The target is a NUDIX hydrolase from Bacteroidota.

Target sequence: MITTAGLLLIKDQKLLLAYSNNKKAYYLPGGKVDPGETTLEGLCREIKEELNLTLNPEWCTFYSHVQAMAYGEEPPRVMEQDCFLYPEVDGFEASAEIGDLKFFSTEEYAKEQIQVEGVKIIMDQLKRDGKMI

Starting minibinder sequence: MIEEKFKEYVEKNLELYRIFNPLPIENFEKYLFYEFLRKYGYNSSEYEFLFKPDEKGKDGYYVYAKKDGKLYKLKYIDKEFLEFLEEIRKER

The predicted pose of the binder on its target:
């Protein structure tokens, strides 16, 4: 099982996703948690790397724990992801392997050629809770 | 066992309540549960977190781990503990 952390940044009821040039799909910003880290610690490290954004861990709100098949992993593996809400902020930018940043509604994401299982699960939760469309 | 180990983990990590307050207590307990499972080498895919209100007219909550249909009562969150968390929140 792969342990990961993901950022839930919502603007105008749409969820921020990051396009991976390597995997050619939109994912939650975040990634694998290193040995010895909590998932919040891993989130802060990955988001600085991917978005050039220094998160304030006191502003992170744990929202949900998701388990899904990890897309593009060899061999195929289950991943777990702790997802944290963060207030709307500006000034972040794509960095490292990230080719694009885009806010999605659930309807817009459903039109993507590749739809990551973990993203669909968290979007359904957010929509049910009234946090996005 | 798992119940006693979870209590030990929470006691050693009380400072996390300061970081995640004012989180809904259920969300924070769920986060602690999965961190606990990982740190103690449990397979988190085998366990489900359950958070249930005390239906007997008390202002408390039961926290359970579920595995193979069996429930393990991890802790009871009473009104005094909730008030303690609110005090920590006001200190910030």
């Amino acid at each position: 099982m792969i342990t990961t952390a993901g950022l839930l940044l919502i603007k105008d009821q749409k969820l921020l996703l990051a396009y991976s040039n390597n995997k050619k799909a939109y994912y939650l910003p975040g990634g694998k948690v290193d040995p010895g880290e909590t998932t919040l610690e891993g989130l802060c490290r990955e988001i600085k790397e991917e978005l050039n954004l220094t998160l304030n861990p006191e502003w992170c709100t744990f929202y949900s724990h998701v388990q899904a098949m990890a897309y593009g992993e060899e061999p195929p593996r289950v991943m777990e992801q702790d997802c944290f809400l963060y207030p709307e902020v500006d000034g972040f930018e794509a960095s490292a392997e990230i080719g694009d940043l885009k806010f999605f509604s659930t309807e817009e994401y459903a039109k993507e050629q590749i739809q990551v299982e973990g993203v669909k699960i968290i979007m359904d939760q957010l929509k049910r809770d009234g946090k996005m469309i | 066992m798992i119940e006693e180990k979870f209590k030990e983990y929470v006691e050693k990590n009380l400072e996390l309540y300061r970081i995640f307050n004012p989180l809904p207590i259920e969300n924070f307990e769920k986060y602690l549960f999965y961190e606990f499972l990982r740190k103690y080498g449990y397979n988190s895919s085998e366990y489900e977190f359950l958070f249930k209100p005390d239906e007997k007219g008390k202002d408390g909550y039961y926290v359970y781990a579920k595995k193979d249909g069996k429930l393990y009562k991890l802790k009871y969150i009473d009104k005094e503990f909730l008030e303690f968390l609110e005090e920590i929140r006001k200190e910030r």

Nothing here is measured in an assay: every structure and every effect on binding is a model's prediction.

Round 1. What does N27I+Y34N do to the binder's predicted binding strength?

Prediction: It falls sharply, and the starting design remains the current lead. In the binder's second helix, N27 hydrogen-bonds to the backbone of target F62 and Y63, while Y34 rests against target H65. The variant cannot be placed reliably on the target. Isoleucine has no side-chain hydrogen bonds to offer and asparagine has no ring, so either edit could be responsible.

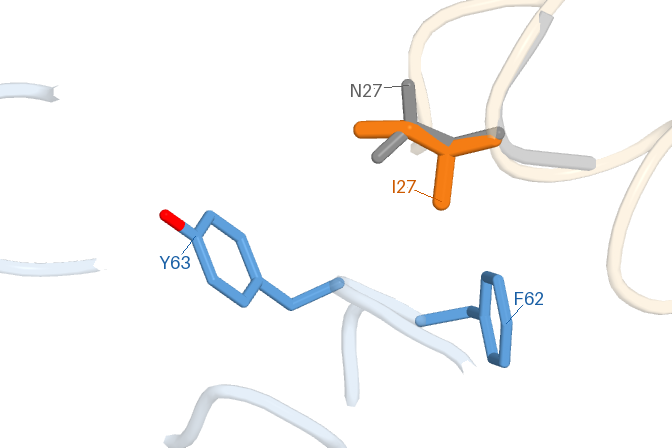
N27I is overlaid on the earlier pose, with the old side chain gray, the new one orange, and target F62 and Y63 blue. Only one of the repeated predictions is pictured each time, with dashes for its possible hydrogen bonds; only those that persist from model to model count as bonds in the text.

Round 2. Is it true, as my colleague thinks, that P22F is predicted to bind more poorly than the current lead?

Prediction: No, it should bind more strongly, and P22F is carried forward. Neither proline nor phenylalanine at this loop position keeps a steady contact with the target. Elsewhere, binder S44 gains a hydrogen bond to target Q67, and binder R92 stops packing against target E58. Removing proline's backbone constraint may help the loop settle.

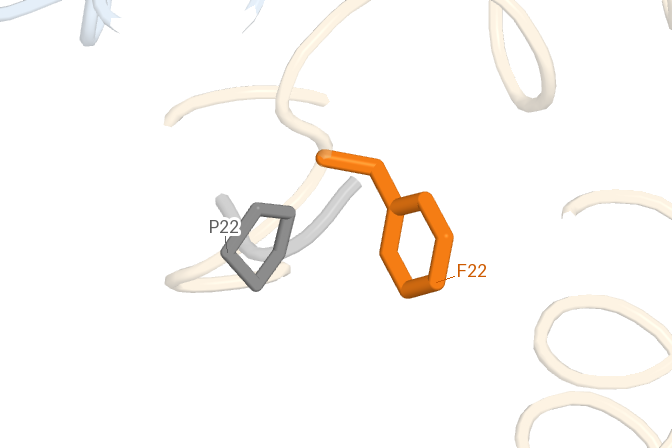
P22F is shown with the old binder laid onto the new pose and no target residue close enough to draw.

Round 3. Would E29A be expected to outcompete the current lead for the target?

Prediction: No, it would plausibly lose by a wide margin. Position 29 lies in the binder's second helix and has no stable target contact before or after the edit, so the contacts do not explain the loss.

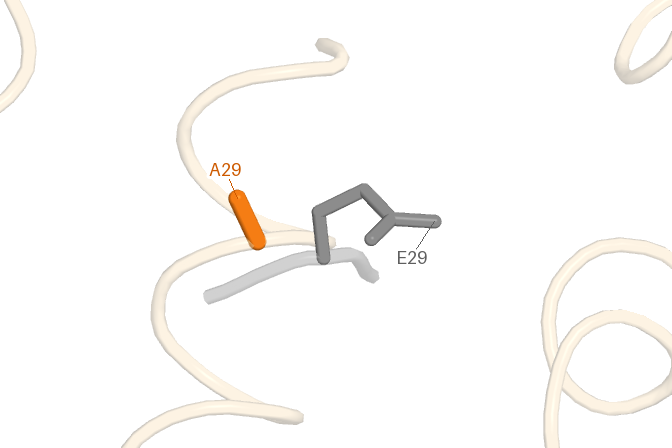
E29A is shown with no target residue within drawing range.

Round 4. How does I19T+Y47F compare with the current lead in predicted affinity?

Prediction: It outperforms the lead, and both edits are kept. In the binder's first helix, T19 only grazes target P57 and E58, as I19 does. Binder loop position 47 has no steady contact with either ring in place. Binder R92 regains its packing on target E58, but neither edit can be credited alone.

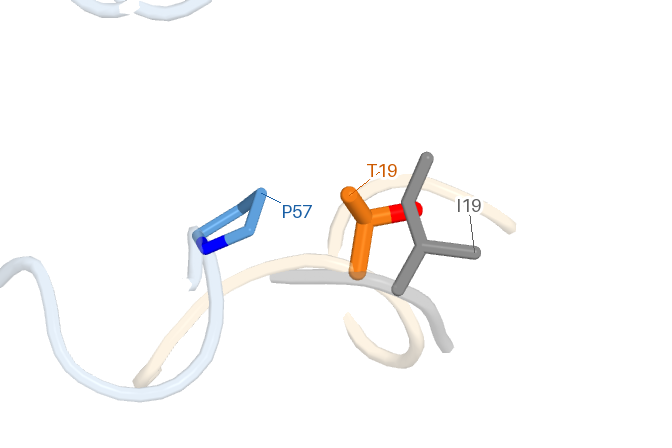
I19T is shown beside target P57.

Round 5. What is the impact of T19V+Y31A on modelled binding strength?

Prediction: It decreases greatly, and the lead stands. Binder T19 only brushes target P57 and E58, whereas Y31, in the second helix, packs against target F62 and F84. The variant has no dependable bound arrangement. Stripping a ring from that aromatic patch is the likelier cause, though the pair does not isolate it.

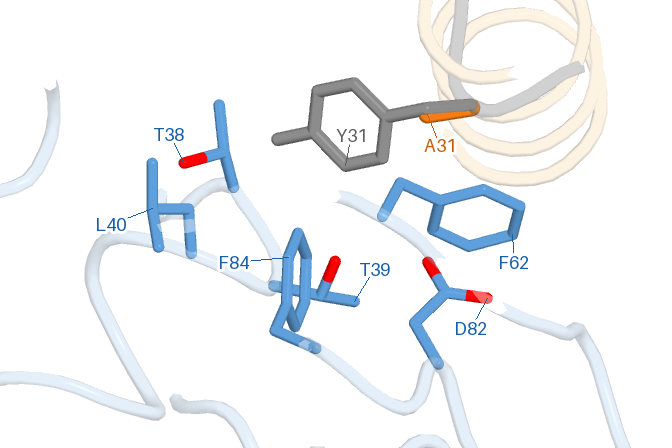
Y31A is overlaid on the earlier pose near target L40, F62 and F84.

Round 6. My colleague expects N21V+Y31I to bind more poorly than the current lead; do you agree?

Prediction: Yes, computed binding is far weaker. In the lead, binder loop residue N21 hydrogen-bonds to target T61, and binder Y31 lies against target F62 and F84. No convincing pose emerges for the variant. Valine cannot supply that hydrogen bond, and branched isoleucine may fit badly in the place of a flat ring.

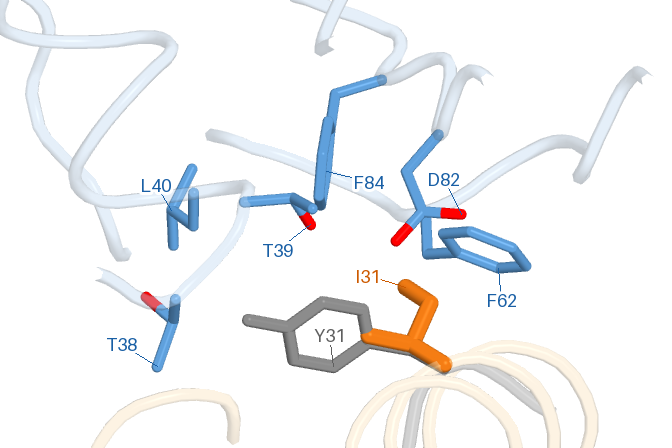
Y31I is laid onto the earlier pose beside target L40, F62 and F84.

Round 7. In the model, would Y9F+K30R outcompete the current lead?

Prediction: Yes, plausibly it would, and both edits join the lead. Position 9, in the binder's first helix, has no lasting target contact either way. In the second helix, R30 packs against target F62 just as K30 does. Arginine's flat, charged tip may suit that ring better, but an indirect benefit from Y9F is also possible.

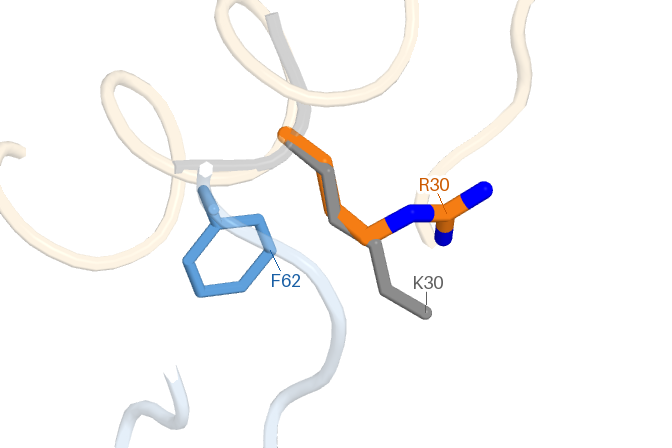
K30R is shown with target F62.

Round 8. How does the computed affinity of L23D compare with that of the current lead?

Prediction: It falls far short. Binder loop residue L23 makes only light contact with target T61, yet with aspartate there the binder cannot be positioned with confidence. A charge replacing a hydrophobic side chain may unsettle the loop.

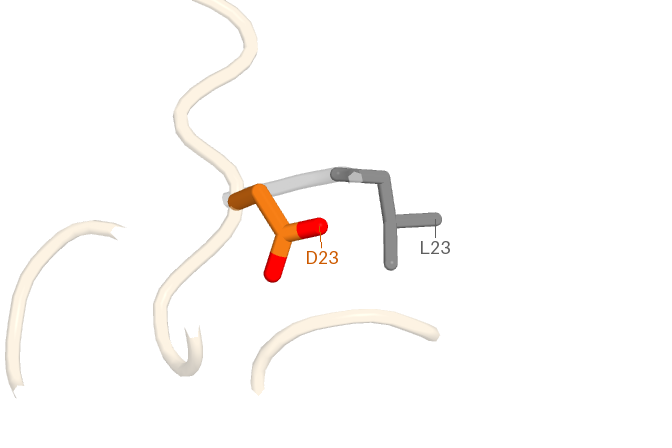
L23D is overlaid on the earlier pose, with no target residue near enough to draw.

Round 9. What effect does Y34H have on predicted binding strength?

Prediction: It decreases, so tyrosine stays. Histidine at this second-helix position still packs against target H65. However, binder Y31 loses a hydrogen bond that it makes to the backbone of target L40 in the current lead, and binder R38 no longer packs against target T3. The smaller ring may seat the helix differently.

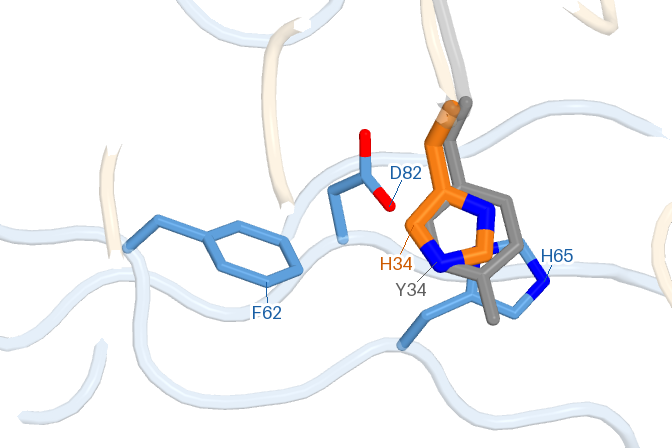
Y34H is shown with target F62, H65 and D82.

Round 10. Is my colleague justified in expecting Y31R to bind more poorly than the current lead?

Prediction: Yes, modelled binding is much weaker. Binder Y31 both packs against target F62 and F84 and hydrogen-bonds to the backbone of target L40. With arginine, no reliable pose is found. A flexible, charged side chain probably suits this largely hydrophobic site poorly.

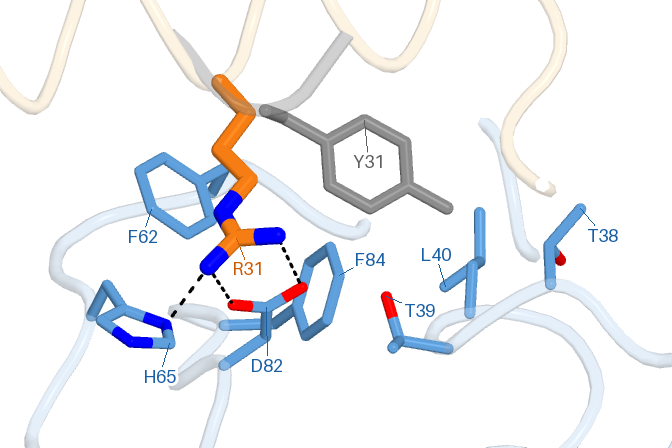
Y31R is shown among target L40, F62, D82 and F84.

Round 11. Would N43D+D54N be predicted to beat the current lead to the target?

Prediction: No, it would plausibly lose heavily. Both edits lie in binder loops. N43's faint contact with target M1 disappears, and position 54 has no steady contact in either design. Binder R92 also loses its packing on target E58, but these small changes hardly account for so large a drop.

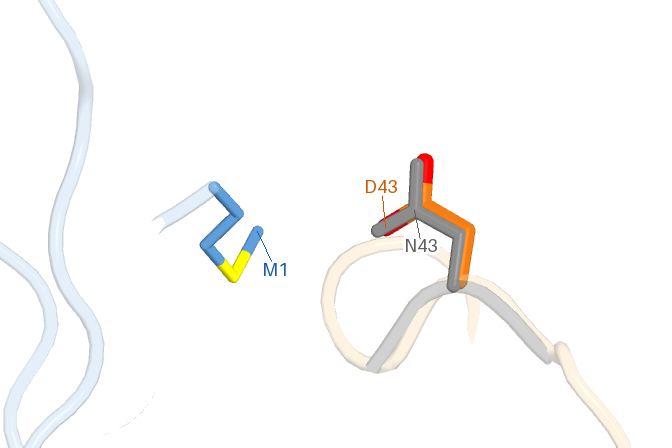
N43D is shown with target M1.

Round 12. Where does E35Y stand against the current lead in expected affinity?

Prediction: It stands far below. From the second helix, binder E35 packs against target T38 and hydrogen-bonds to both the backbone and side chain of target T39. The tyrosine variant yields no trustworthy pose. Although E35 sits near the like charge of target D82, its hydrogen bonds may outweigh that repulsion, or tyrosine may simply be too bulky.

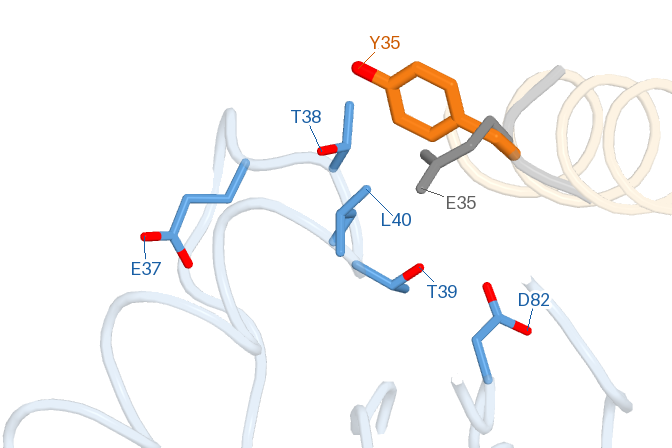
E35Y is overlaid on the earlier pose near target T38, T39 and D82.

Round 13. How does N43D+G57K affect computed binding strength?

Prediction: It decreases, and neither loop edit is kept. Binder D43 skims target M1 as N43 does, and binder position 57 has no stable contact either way. Binder R89 gains a salt bridge to target E58, while binder R92 stops packing there and binder Y31 loses its bond to the target L40 backbone. N43D now appears in two losing variants, which suggests a cost without isolating it.

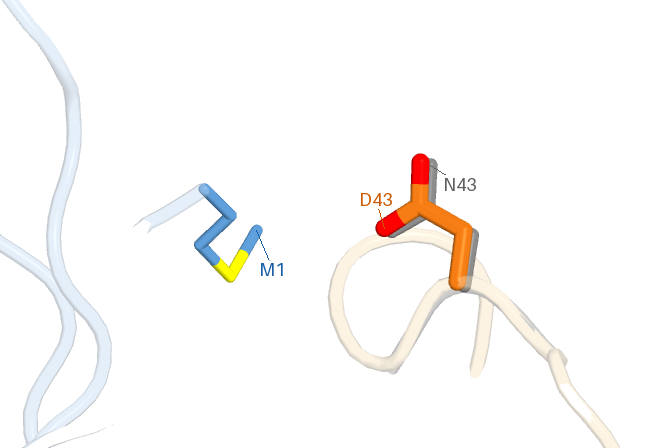
N43D is shown next to target M1.

Round 14. A colleague thinks Y31F will be predicted to bind more poorly than the current lead; what is your opinion?

Prediction: Your colleague is right, and the computed loss is large. Phenylalanine preserves the packing against target F62 and F84 but lacks the hydroxyl that bonds to the backbone of target L40. This single edit points to the hydroxyl as important. The bond may not be the whole explanation, since rounds 9 and 13 lose it at less cost.

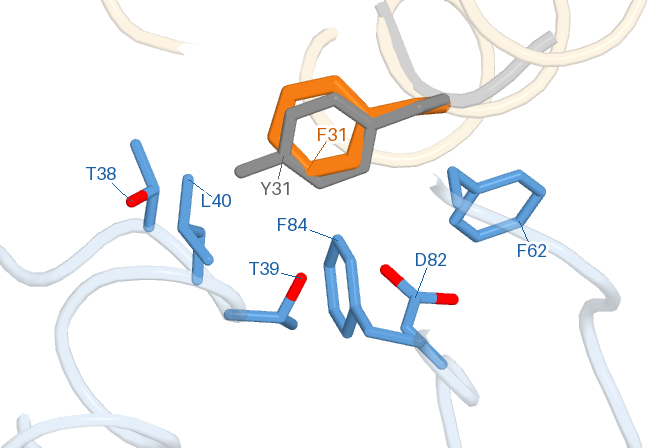
Y31F is shown with target L40, F62 and F84.

Round 15. Should we expect L23F+Y34M to outcompete the current lead?

Prediction: No, plausibly it would lose. Binder F23 retains leucine's glancing contact with target T61, and binder M34 still packs against target H65. Binder R38 loses its packing on target T3, as it does with Y34H. Tyrosine at 34 may therefore help position R38, though L23F could share the blame.

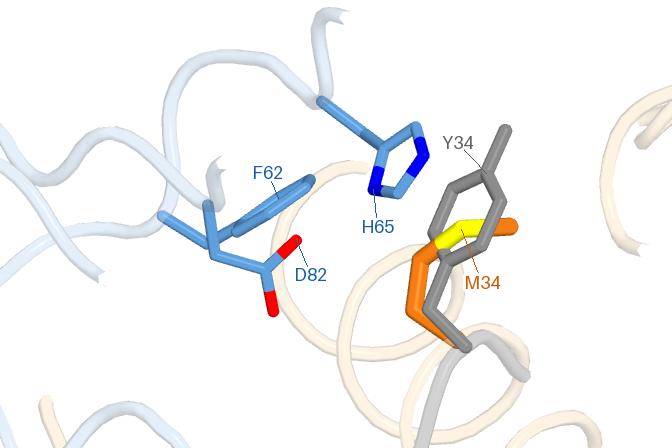
Y34M is shown with target F62, H65 and D82.

Round 16. How does R18K+P24N measure up to the current lead in modelled affinity?

Prediction: It falls short. Binder R18, in the first helix, lightly touches target E58, and binder loop residue P24 grazes target T61; neither replacement holds a contact. Binder N21 trades its hydrogen bond to target T61 for packing there and bonds to the backbone of target E58 and C60. Meanwhile, target L40 loses both the packing of binder F20 and the hydrogen bond from binder Y31, which may outweigh those gains.

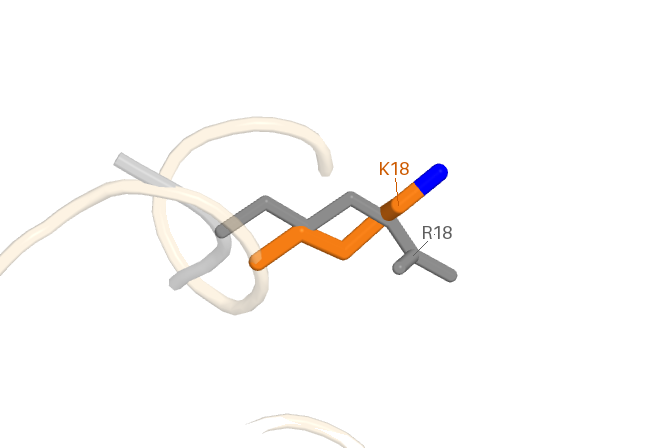
R18K is shown with the old binder laid onto the new pose and no target residue within drawing range.

Round 17. What is the impact of L23N+S44T on predicted binding strength?

Prediction: It drops steeply, and both loop edits are discarded. Binder N23 loses leucine's slight contact with target T61. Binder S44 hydrogen-bonds to target Q67, whereas T44 does so through its backbone and also bonds to and packs against target E80. The backbone of binder T19 gains a bond to target T61, and binder F22 now packs against target Y63 and D129. However, binder N27 loses its bond to the target F62 backbone, and binder F20 and Y31 lose their hold on target L40. The binder seems to shift, though which edit drives this is unclear.

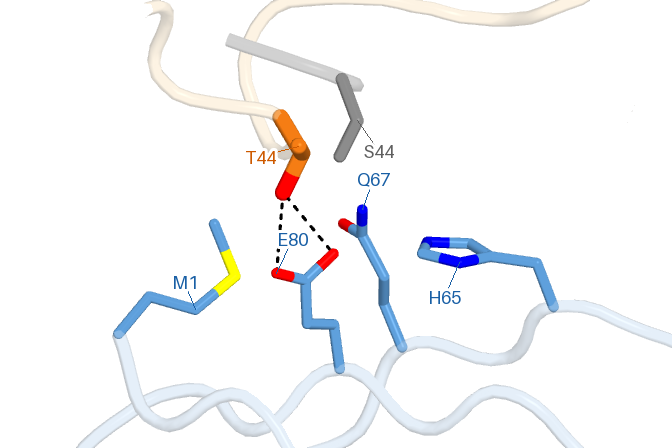
S44T is shown with target M1, H65, Q67 and E80.

The best design overall carries Y9F+I19T+P22F+K30R+Y47F. Its interface is modelled with confidence, and it is predicted to bind far better than the starting design.

Final sequence: MIEEKFKEFVEKNLELYRTFNFLPIENFERYLFYEFLRKYGYNSSEFEFLFKPDEKGKDGYYVYAKKDGKLYKLKYIDKEFLEFLEEIRKER

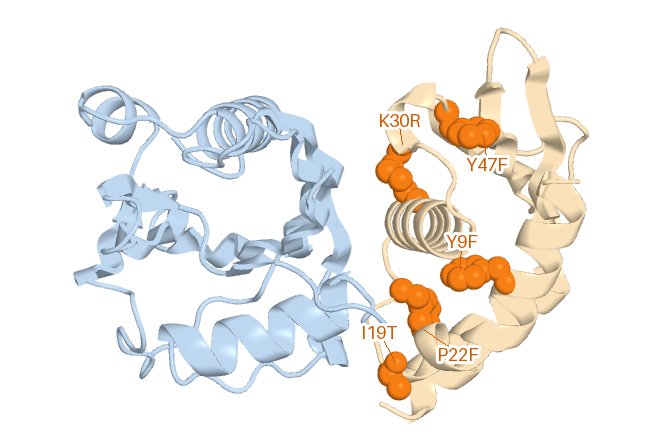
The final complex shows the target in pale blue and the binder in pale orange, with side chains that differ from the start as orange spheres.

For this target, the predictions favor a binder whose second helix carries the interface. Binder position 31 calls for tyrosine, with a ring for target F62 and F84 and a hydroxyl for the target L40 backbone. Tyrosine is also preferred at binder 34, against target H65, and glutamate at binder 35, against target T38 and T39. Binder N27 bonds to the target F62 backbone and binder R30 packs on that residue, though neither position is edited alone. Binder R38, never edited, forms salt bridges with target E80 and D82.

Binder loops complete the site: hydrophobic F20 meets target L40, polar N21 and S44 bond to target T61 and Q67 respectively, and positively charged R92 pairs with target E58. The predictions also favor phenylalanine over proline at binder 22, and keeping leucine at 23, where variants with polar replacements fare especially badly.

The predicted gains come from peripheral or conservative edits that leave this core in place. The predictions argue against replacing binder Y31, Y34 or E35, and against trading the contacts at target L40 for new ones elsewhere. They also warn against assuming that a residue without target contacts is free to change, as binder E29 shows.